Researcher: Which residue stands out at this site on the N-acetyltransferase from a Trueperaceae bacterium? The binder is a nanobody.

Target sequence: MSRASSSSEPEVKHNPAQQRFEIVLEEGTAVLVYMKVGDTLIFHHTEVPEALEGKGLASLLAKTGLDFVRENHITAGALCPFVKGYVEKHPEYQDLIKLRH

Starting nanobody: QVQLQESGGGLVQAGGSLKLSCTASGLTSSSYLMGWFRQIARKKREFVASILTSSGEINYLDSVKGRFIISRDDAKNTLYLQMNSLKPEDTAVYYCAAIPESQLGFVTEDDFYWGQGTQVTVSS

Predicted structure:
Amino acid sequence: MSRASSSSEPEVKHNPAQQRFEIVLEEGTAVLVYMKVGDTLIFHHTEVPEALEGKGLASLLAKTGLDFVRENHITAGALCPFVKGYVEKHPEYQDLIKLRH
Amino acid sequence: QVQLQESGGGLVQAGGSLKLSCTASGLTSSSYLMGWFRQIARKKREFVASILTSSGEINYLDSVKGRFIISRDDAKNTLYLQMNSLKPEDTAVYYCAAIPESQLGFVTEDDFYWGQGTQVTVSS
């Protein structure tokens, strides 16, 4: 059964068989794709259909994926630029992905 | 210094096969995540397949599962990508990549060692 969200927020589903978090809407599907390596989720692809851009879907996906990593006491990596940028703007996740310069 | 050298690219008809090789030198860590990425023209580089050398754990991009097989030869420090049932959309520059296992969990693209790439062109 889908978990409840606010009436203005779309539902994020975790699809472990396809190693992704997804938001499925009538106009398309936004995804955050990872690979699981040992106890690490490495986020390598973020895609939001053009028709769904500007609705904060990529941010919601990143938040959900990073919250999952924290709740499961594992670590994360960021090969996709969106997740890296999200962590740069959201210090509460920086302990999950160490940013290097 | 870790160095990666790809080979085996070329022109092939749709439905055909190619086997890519990546010879690694300078590996100093006991284990690496090693893999293949590809860059389709005018797009960002995308993950294709990986293998963790300590456990043999393998991951594939969903669209290549069942068609591509990653493997390695420890004695030759060589990573392979057997590409079967090739489609025109598989046309890309294929890059070999490696990162020490000890660095997993704190990685971005800049943390990987990269090869120079090998062109794969699949004609219809």

Modeller: Target L79, a loop leucine that meets binder F37 from the framework and F112 from CDR3. Nearby, binder V107 makes a backbone hydrogen bond with target A78, while binder L33, L52 and L104 gather around target V37 on a strand. Numbering is sequential along each chain, with no antibody scheme. Every structure and outcome here is computed rather than measured.

Researcher: Each mutant is compared with the parent sequence, meaning the best binder design so far. What does Q103E in CDR3 do?

Modeller: Predicted binding is about the same. The glutamine has no steady partner, whereas the glutamate forms a salt bridge with target R100. Binder F106 also moves from target K98 to V87. An exposed charge pair may gain little over contact with water. The parent sequence stays.

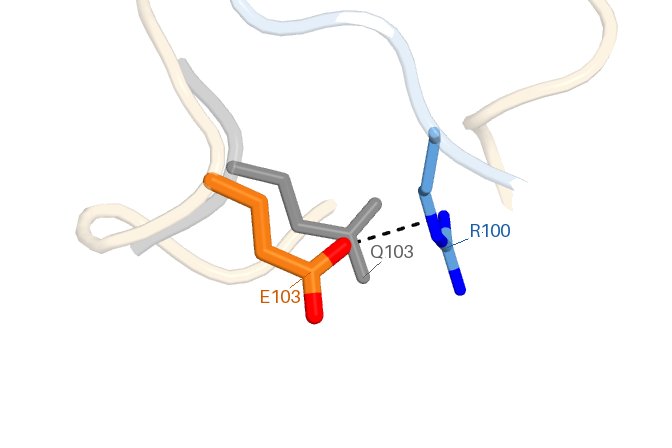
Q103E beside target R100, with the old side chain gray, the new one orange and target residues blue. Here and below, any dashes link polar atoms that lie close in one sampled model; a bond that most other predictions lack is treated as absent in the text.

Researcher: And L104D with V107F, both in CDR3?

Modeller: The mutant comes out behind in the prediction. Binder L104 rests against target V37, but the aspartate finds no lasting contact. F107 keeps the backbone bond to target A78 and adds contact with T40, I42 and G77. The pose shifts, and binder E57 loses its hydrogen bond to target G38. Either the charge beside a nonpolar patch or the bulky ring could be responsible.

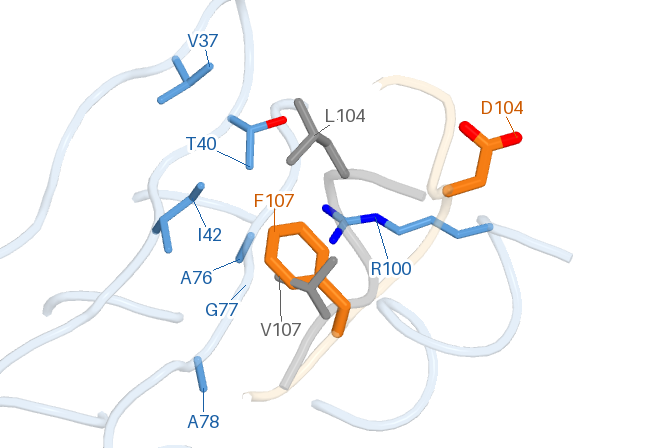
L104D and V107F with target V37, T40, I42, G77 and A78.

Researcher: What about S50E in CDR2 together with L104S?

Modeller: The modelled interaction gets weaker. In the parent sequence, S50 only grazes target M35 and L104 covers target V37. The mutant has no reliable placement, so its contacts are unknown. Both mutations make a nonpolar contact region more polar, which may be the trouble.

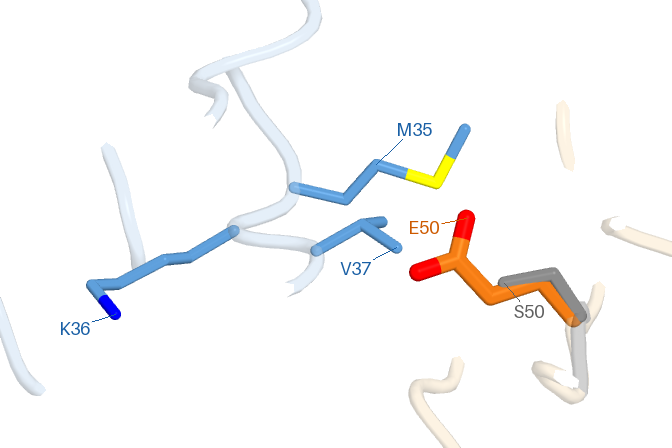
S50E laid onto the parent pose, near target M35, K36 and V37.

Researcher: How does L104G with F106Y fare?

Modeller: Predicted binding is weaker. Glycine removes the side chain that meets target V37, and tyrosine adds a hydroxyl to the ring that lies against target K98. The resulting pose is too uncertain to interpret. Losing the leucine is a recurring suspect, though it has changed only alongside other mutations so far.

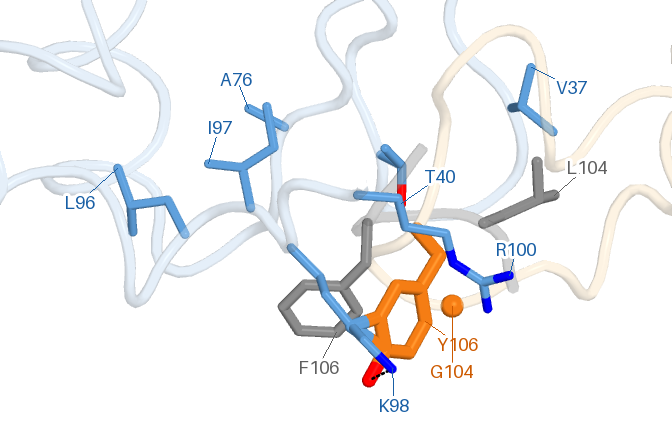
L104G and F106Y with target V37, L96, I97 and K98.

Researcher: Take N59Q in CDR2 with G105S in CDR3.

Modeller: This pair falls behind in the prediction. Binder N59 hydrogen-bonds to target Q19 and leans on M35, and the longer glutamine keeps only the hydrogen bond. Serine, like glycine, merely brushes target T40, T75 and A76. The lost methionine contact may matter, but the mutations cannot be separated. The starting design is still the parent sequence.

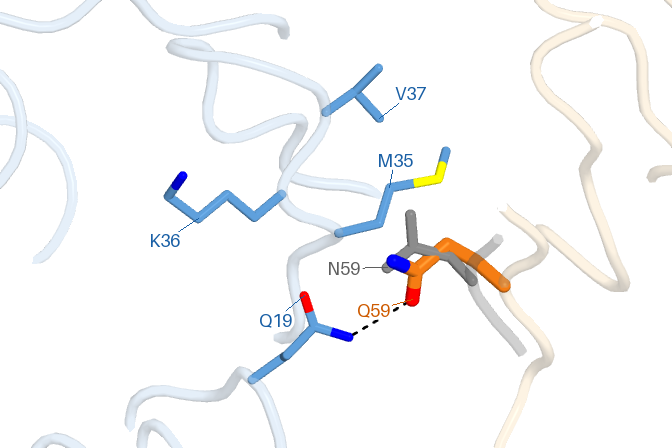
N59Q with target Q19, M35, K36 and V37.

Researcher: What happens with G105P and F112L in CDR3?

Modeller: Predicted binding is much stronger. Proline settles against target T75, which glycine hardly reaches, and L112 preserves the contact with target L79. Binder L61 gains target H45 and L104 gains I42, while binder L33 loses target V37 and E57 loses G38. Proline restricts the backbone and may hold the loop in a suitable shape, although the leucine could share the credit. Both mutations enter the parent sequence.

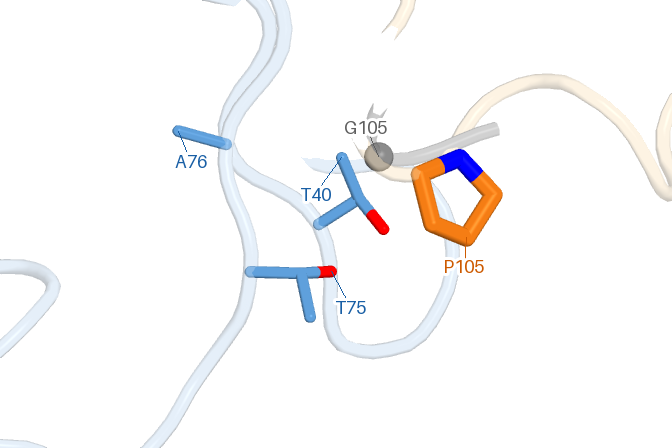
G105P with target T40, T75 and A76.

Researcher: What does L33T in CDR1 do?

Modeller: The modelled interaction gets much weaker. Binder L33 now only skims target M35 and I42, yet with threonine the complex has no dependable pose. Such light contacts do not explain the effect. The leucine may support the neighbouring binder loops.

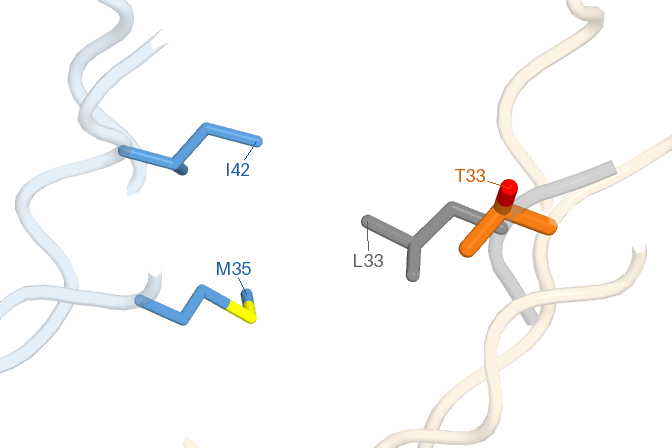
L33T laid onto the parent pose, near target M35 and I42.

Researcher: And P105L?

Modeller: It comes out far behind in the prediction. Leucine still touches target T75, while binder F106 loses that residue and V107 gains target I42. These modest changes hardly account for the drop. Since another nonpolar side chain cannot stand in, proline's value probably lies in how it shapes the backbone.

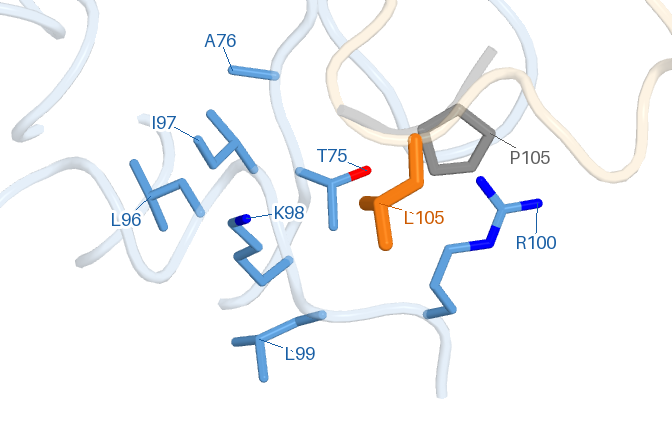
P105L with target T75, A76, L96 and K98.

Researcher: How about N59M with L112T?

Modeller: Predicted binding is far weaker. Methionine cannot reproduce the hydrogen bond from N59 to target Q19, and threonine offers less nonpolar surface than leucine to target L79. The mutant cannot be placed with confidence, and either loss could be the cause.

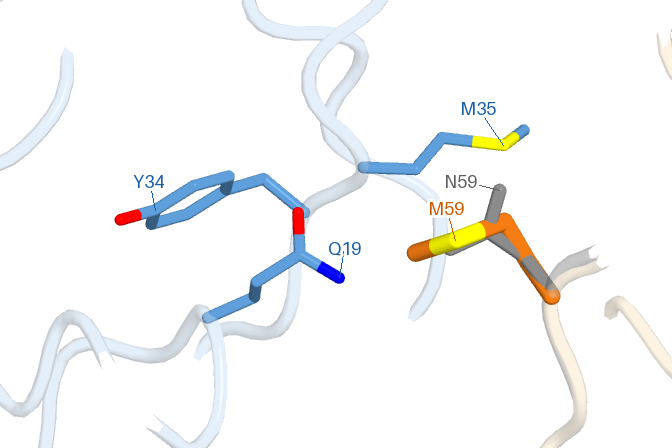
N59M laid onto the parent pose, near target Q19, Y34 and M35.

Researcher: What of F106L with E109D, both in CDR3?

Modeller: The modelled interaction weakens. L106 keeps the backbone bond to target A76 and the contacts with L96 and K98, trading T75 for I97. D109 forms a salt bridge with target K84, but lacks the backbone bond that E109 makes with target A78. Binder L61 and L104 also lose target H45 and I42, respectively. The new charge pair apparently does not offset the losses.

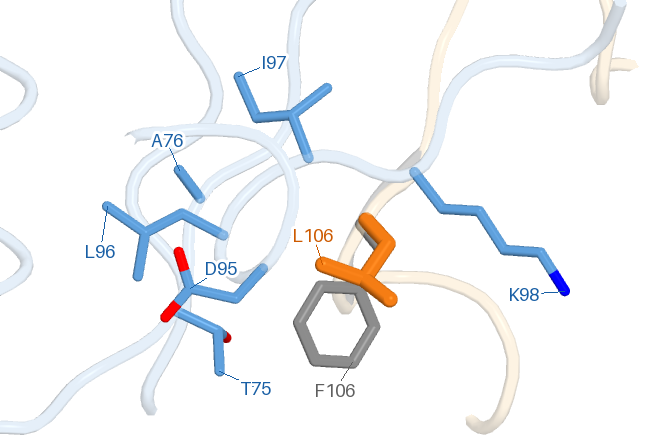
F106L with target T75, A76, L96, I97 and K98.

Researcher: And T108N with E109G in the same loop?

Modeller: That mutant comes out behind in the prediction. Binder T108 sits loosely near target A78, L79, K84, I97 and K98, and asparagine adds a hydrogen bond to the K98 backbone. G109 retains the backbone bond to target A78. The contacts leave the result unexplained, though glycine may loosen the loop, or the polar amide may suit its surroundings poorly.

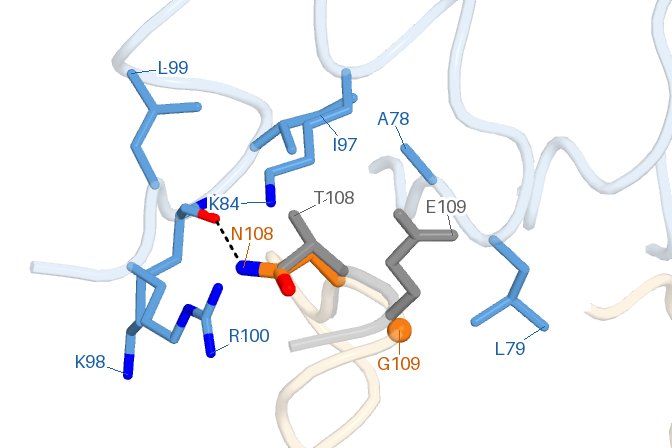
T108N and E109G with target A78, L79, K84 and K98.

Researcher: What does T108I do?

Modeller: Predicted binding is stronger. Where threonine makes only glancing contacts, isoleucine rests against target L99. It keeps the branched shape but replaces the hydroxyl with hydrocarbon, which plausibly suits a leucine neighbour better. T108I joins the parent sequence.

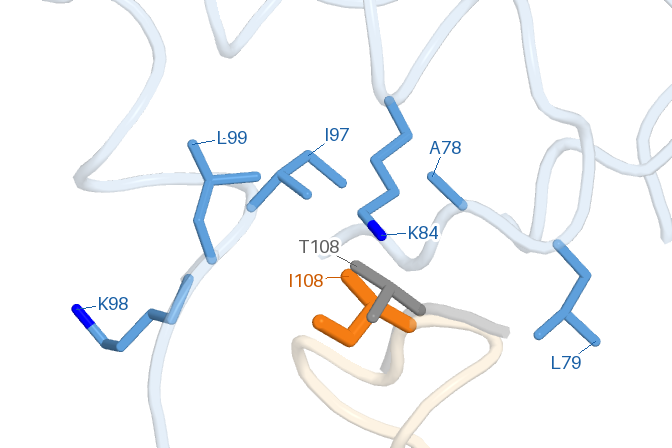
T108I with target L79, K84, I97 and L99.

Researcher: What about F106G?

Modeller: The mutant comes out ahead in the prediction. The phenylalanine touches target T75, L96 and K98, and its backbone bonds to target A76. Glycine gives up the ring contacts, keeps the A76 bond and adds a backbone bond to target K98. Removing the side chain probably lets the main chains approach more closely. F106G is carried forward.

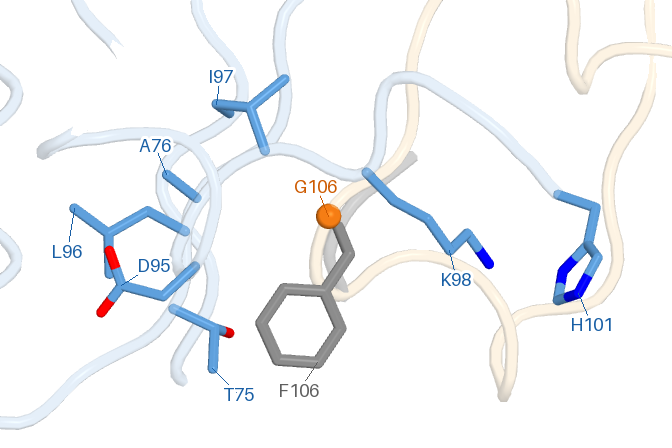
F106G with target T75, A76, L96 and K98.

Researcher: How does I108L compare?

Modeller: The two are roughly level in the prediction. Isoleucine now contacts target K84 and L99, whereas leucine contacts K84, I97 and R100. Elsewhere, contacts are exchanged: binder D111 gains a salt bridge with target R100, for example, while L104 loses target I42. The position seems to accept either nonpolar shape. The parent sequence keeps isoleucine.

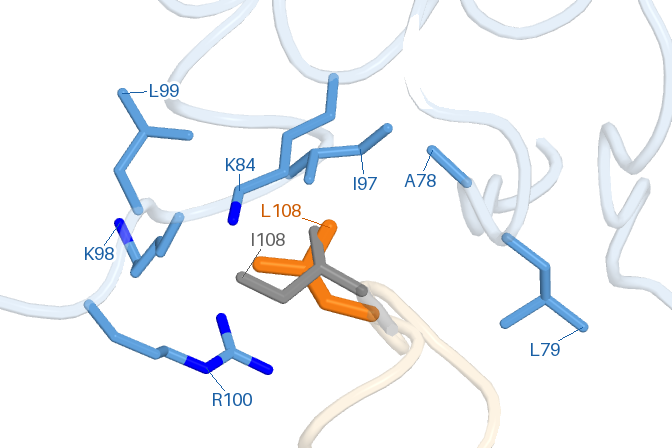
I108L with target K84, I97, L99 and R100.

Researcher: And D110F in CDR3?

Modeller: Predicted binding is essentially unchanged. The aspartate's salt bridge with target K84 disappears, and phenylalanine finds no steady partner. That suggests the bridge contributes little. D110 stays in the parent sequence.

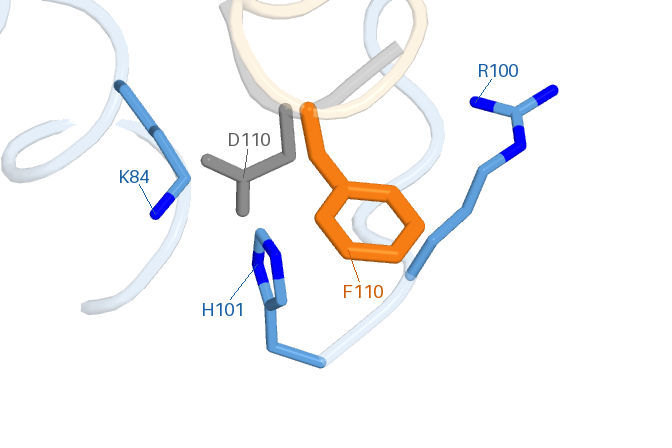
D110F with target K84, R100 and H101.

Researcher: What happens with L104S and E109L?

Modeller: The modelled interaction gets far weaker. In the parent sequence, L104 spans target V37 and I42, while E109 has only faint contact with target A78 and L79. No trustworthy pose emerges for the mutant. The small, polar serine is the likelier cause, but this pair cannot establish that.

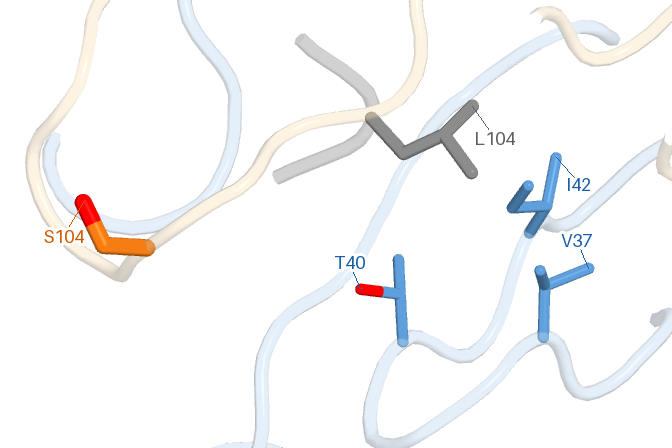
L104S laid onto the parent pose, near target V37, T40 and I42.

Researcher: And L104Q?

Modeller: It lands far behind in the prediction, with no reliable pose. Glutamine has comparable bulk to leucine but would bring a polar amide to target V37 and I42. This mutation isolates the position and suggests a need for nonpolar contact, consistent with the mutants carrying aspartate, serine or glycine here.

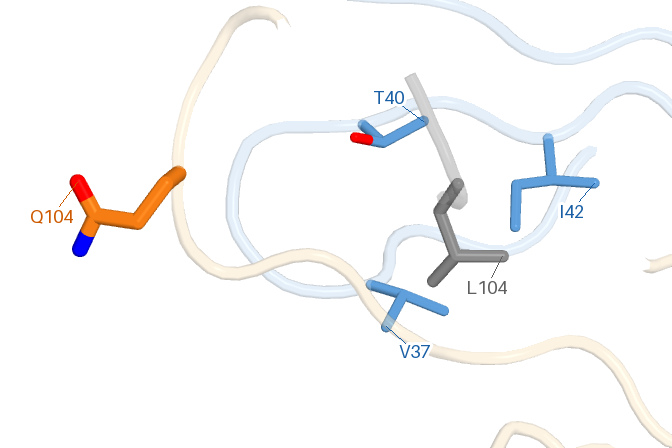
L104Q laid onto the parent pose, near target V37, T40 and I42.

Researcher: What does G106V do?

Modeller: Predicted binding is much weaker. Glycine's backbone bonds to target A76 and K98 give way to marginal contact. Binder I108 also loses target L99, and S50 loses M35. Valine branches right beside the backbone and may obstruct the pairing. Phenylalanine and leucine, which branch farther out, both keep the A76 bond.

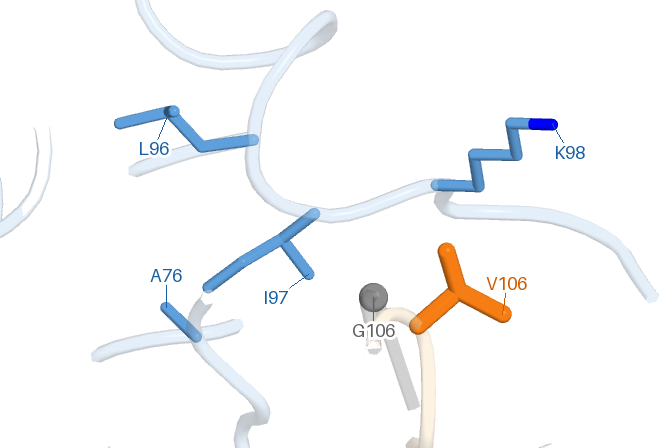
G106V with target A76, L96, I97 and K98.

Researcher: Which design is best overall?

Modeller: The one carrying G105P, F106G, T108I and F112L. It comes out far ahead of the start in the prediction, and its modelled interface is confident.

Final nanobody: QVQLQESGGGLVQAGGSLKLSCTASGLTSSSYLMGWFRQIARKKREFVASILTSSGEINYLDSVKGRFIISRDDAKNTLYLQMNSLKPEDTAVYYCAAIPESQLPGVIEDDLYWGQGTQVTVSS

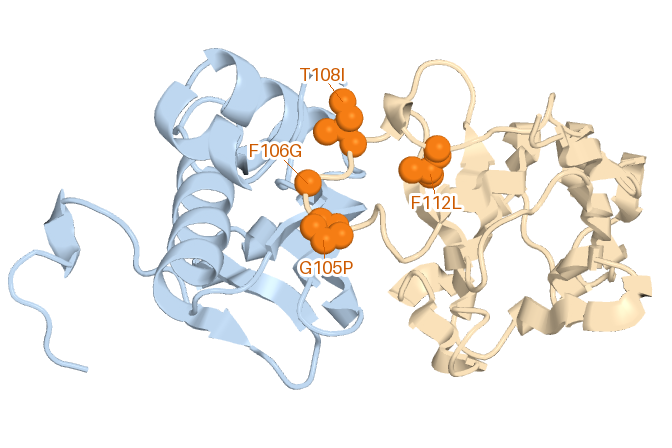
The final complex, with the target pale blue, the binder pale orange and side chains that differ from the start as orange spheres.

Researcher: So what does this target want from a binder?

Modeller: The predictions favor a CDR3 that lays its backbone against target A76, A78 and K98, with nonpolar side chains on either side. That means binder leucine at 104 for target V37 and I42, proline at 105 beside target T75, glycine at 106, and isoleucine or leucine at 108 near target K84. Binder V107 supplies the A78 bond and joins F37 and L112 around target L79.

Outside CDR3, the favored design keeps binder L33, has binder F47, S50 and L52 against the target's M35 to V37 stretch, and uses N59 to bond with target Q19, though of these only L33 is changed on its own. The predictions argue against polar residues at binder 104, threonine at 33, leucine at 105 and valine at 106. Salt bridges to target K84 or R100 show no clear predicted benefit, so close nonpolar fit and backbone pairing take priority.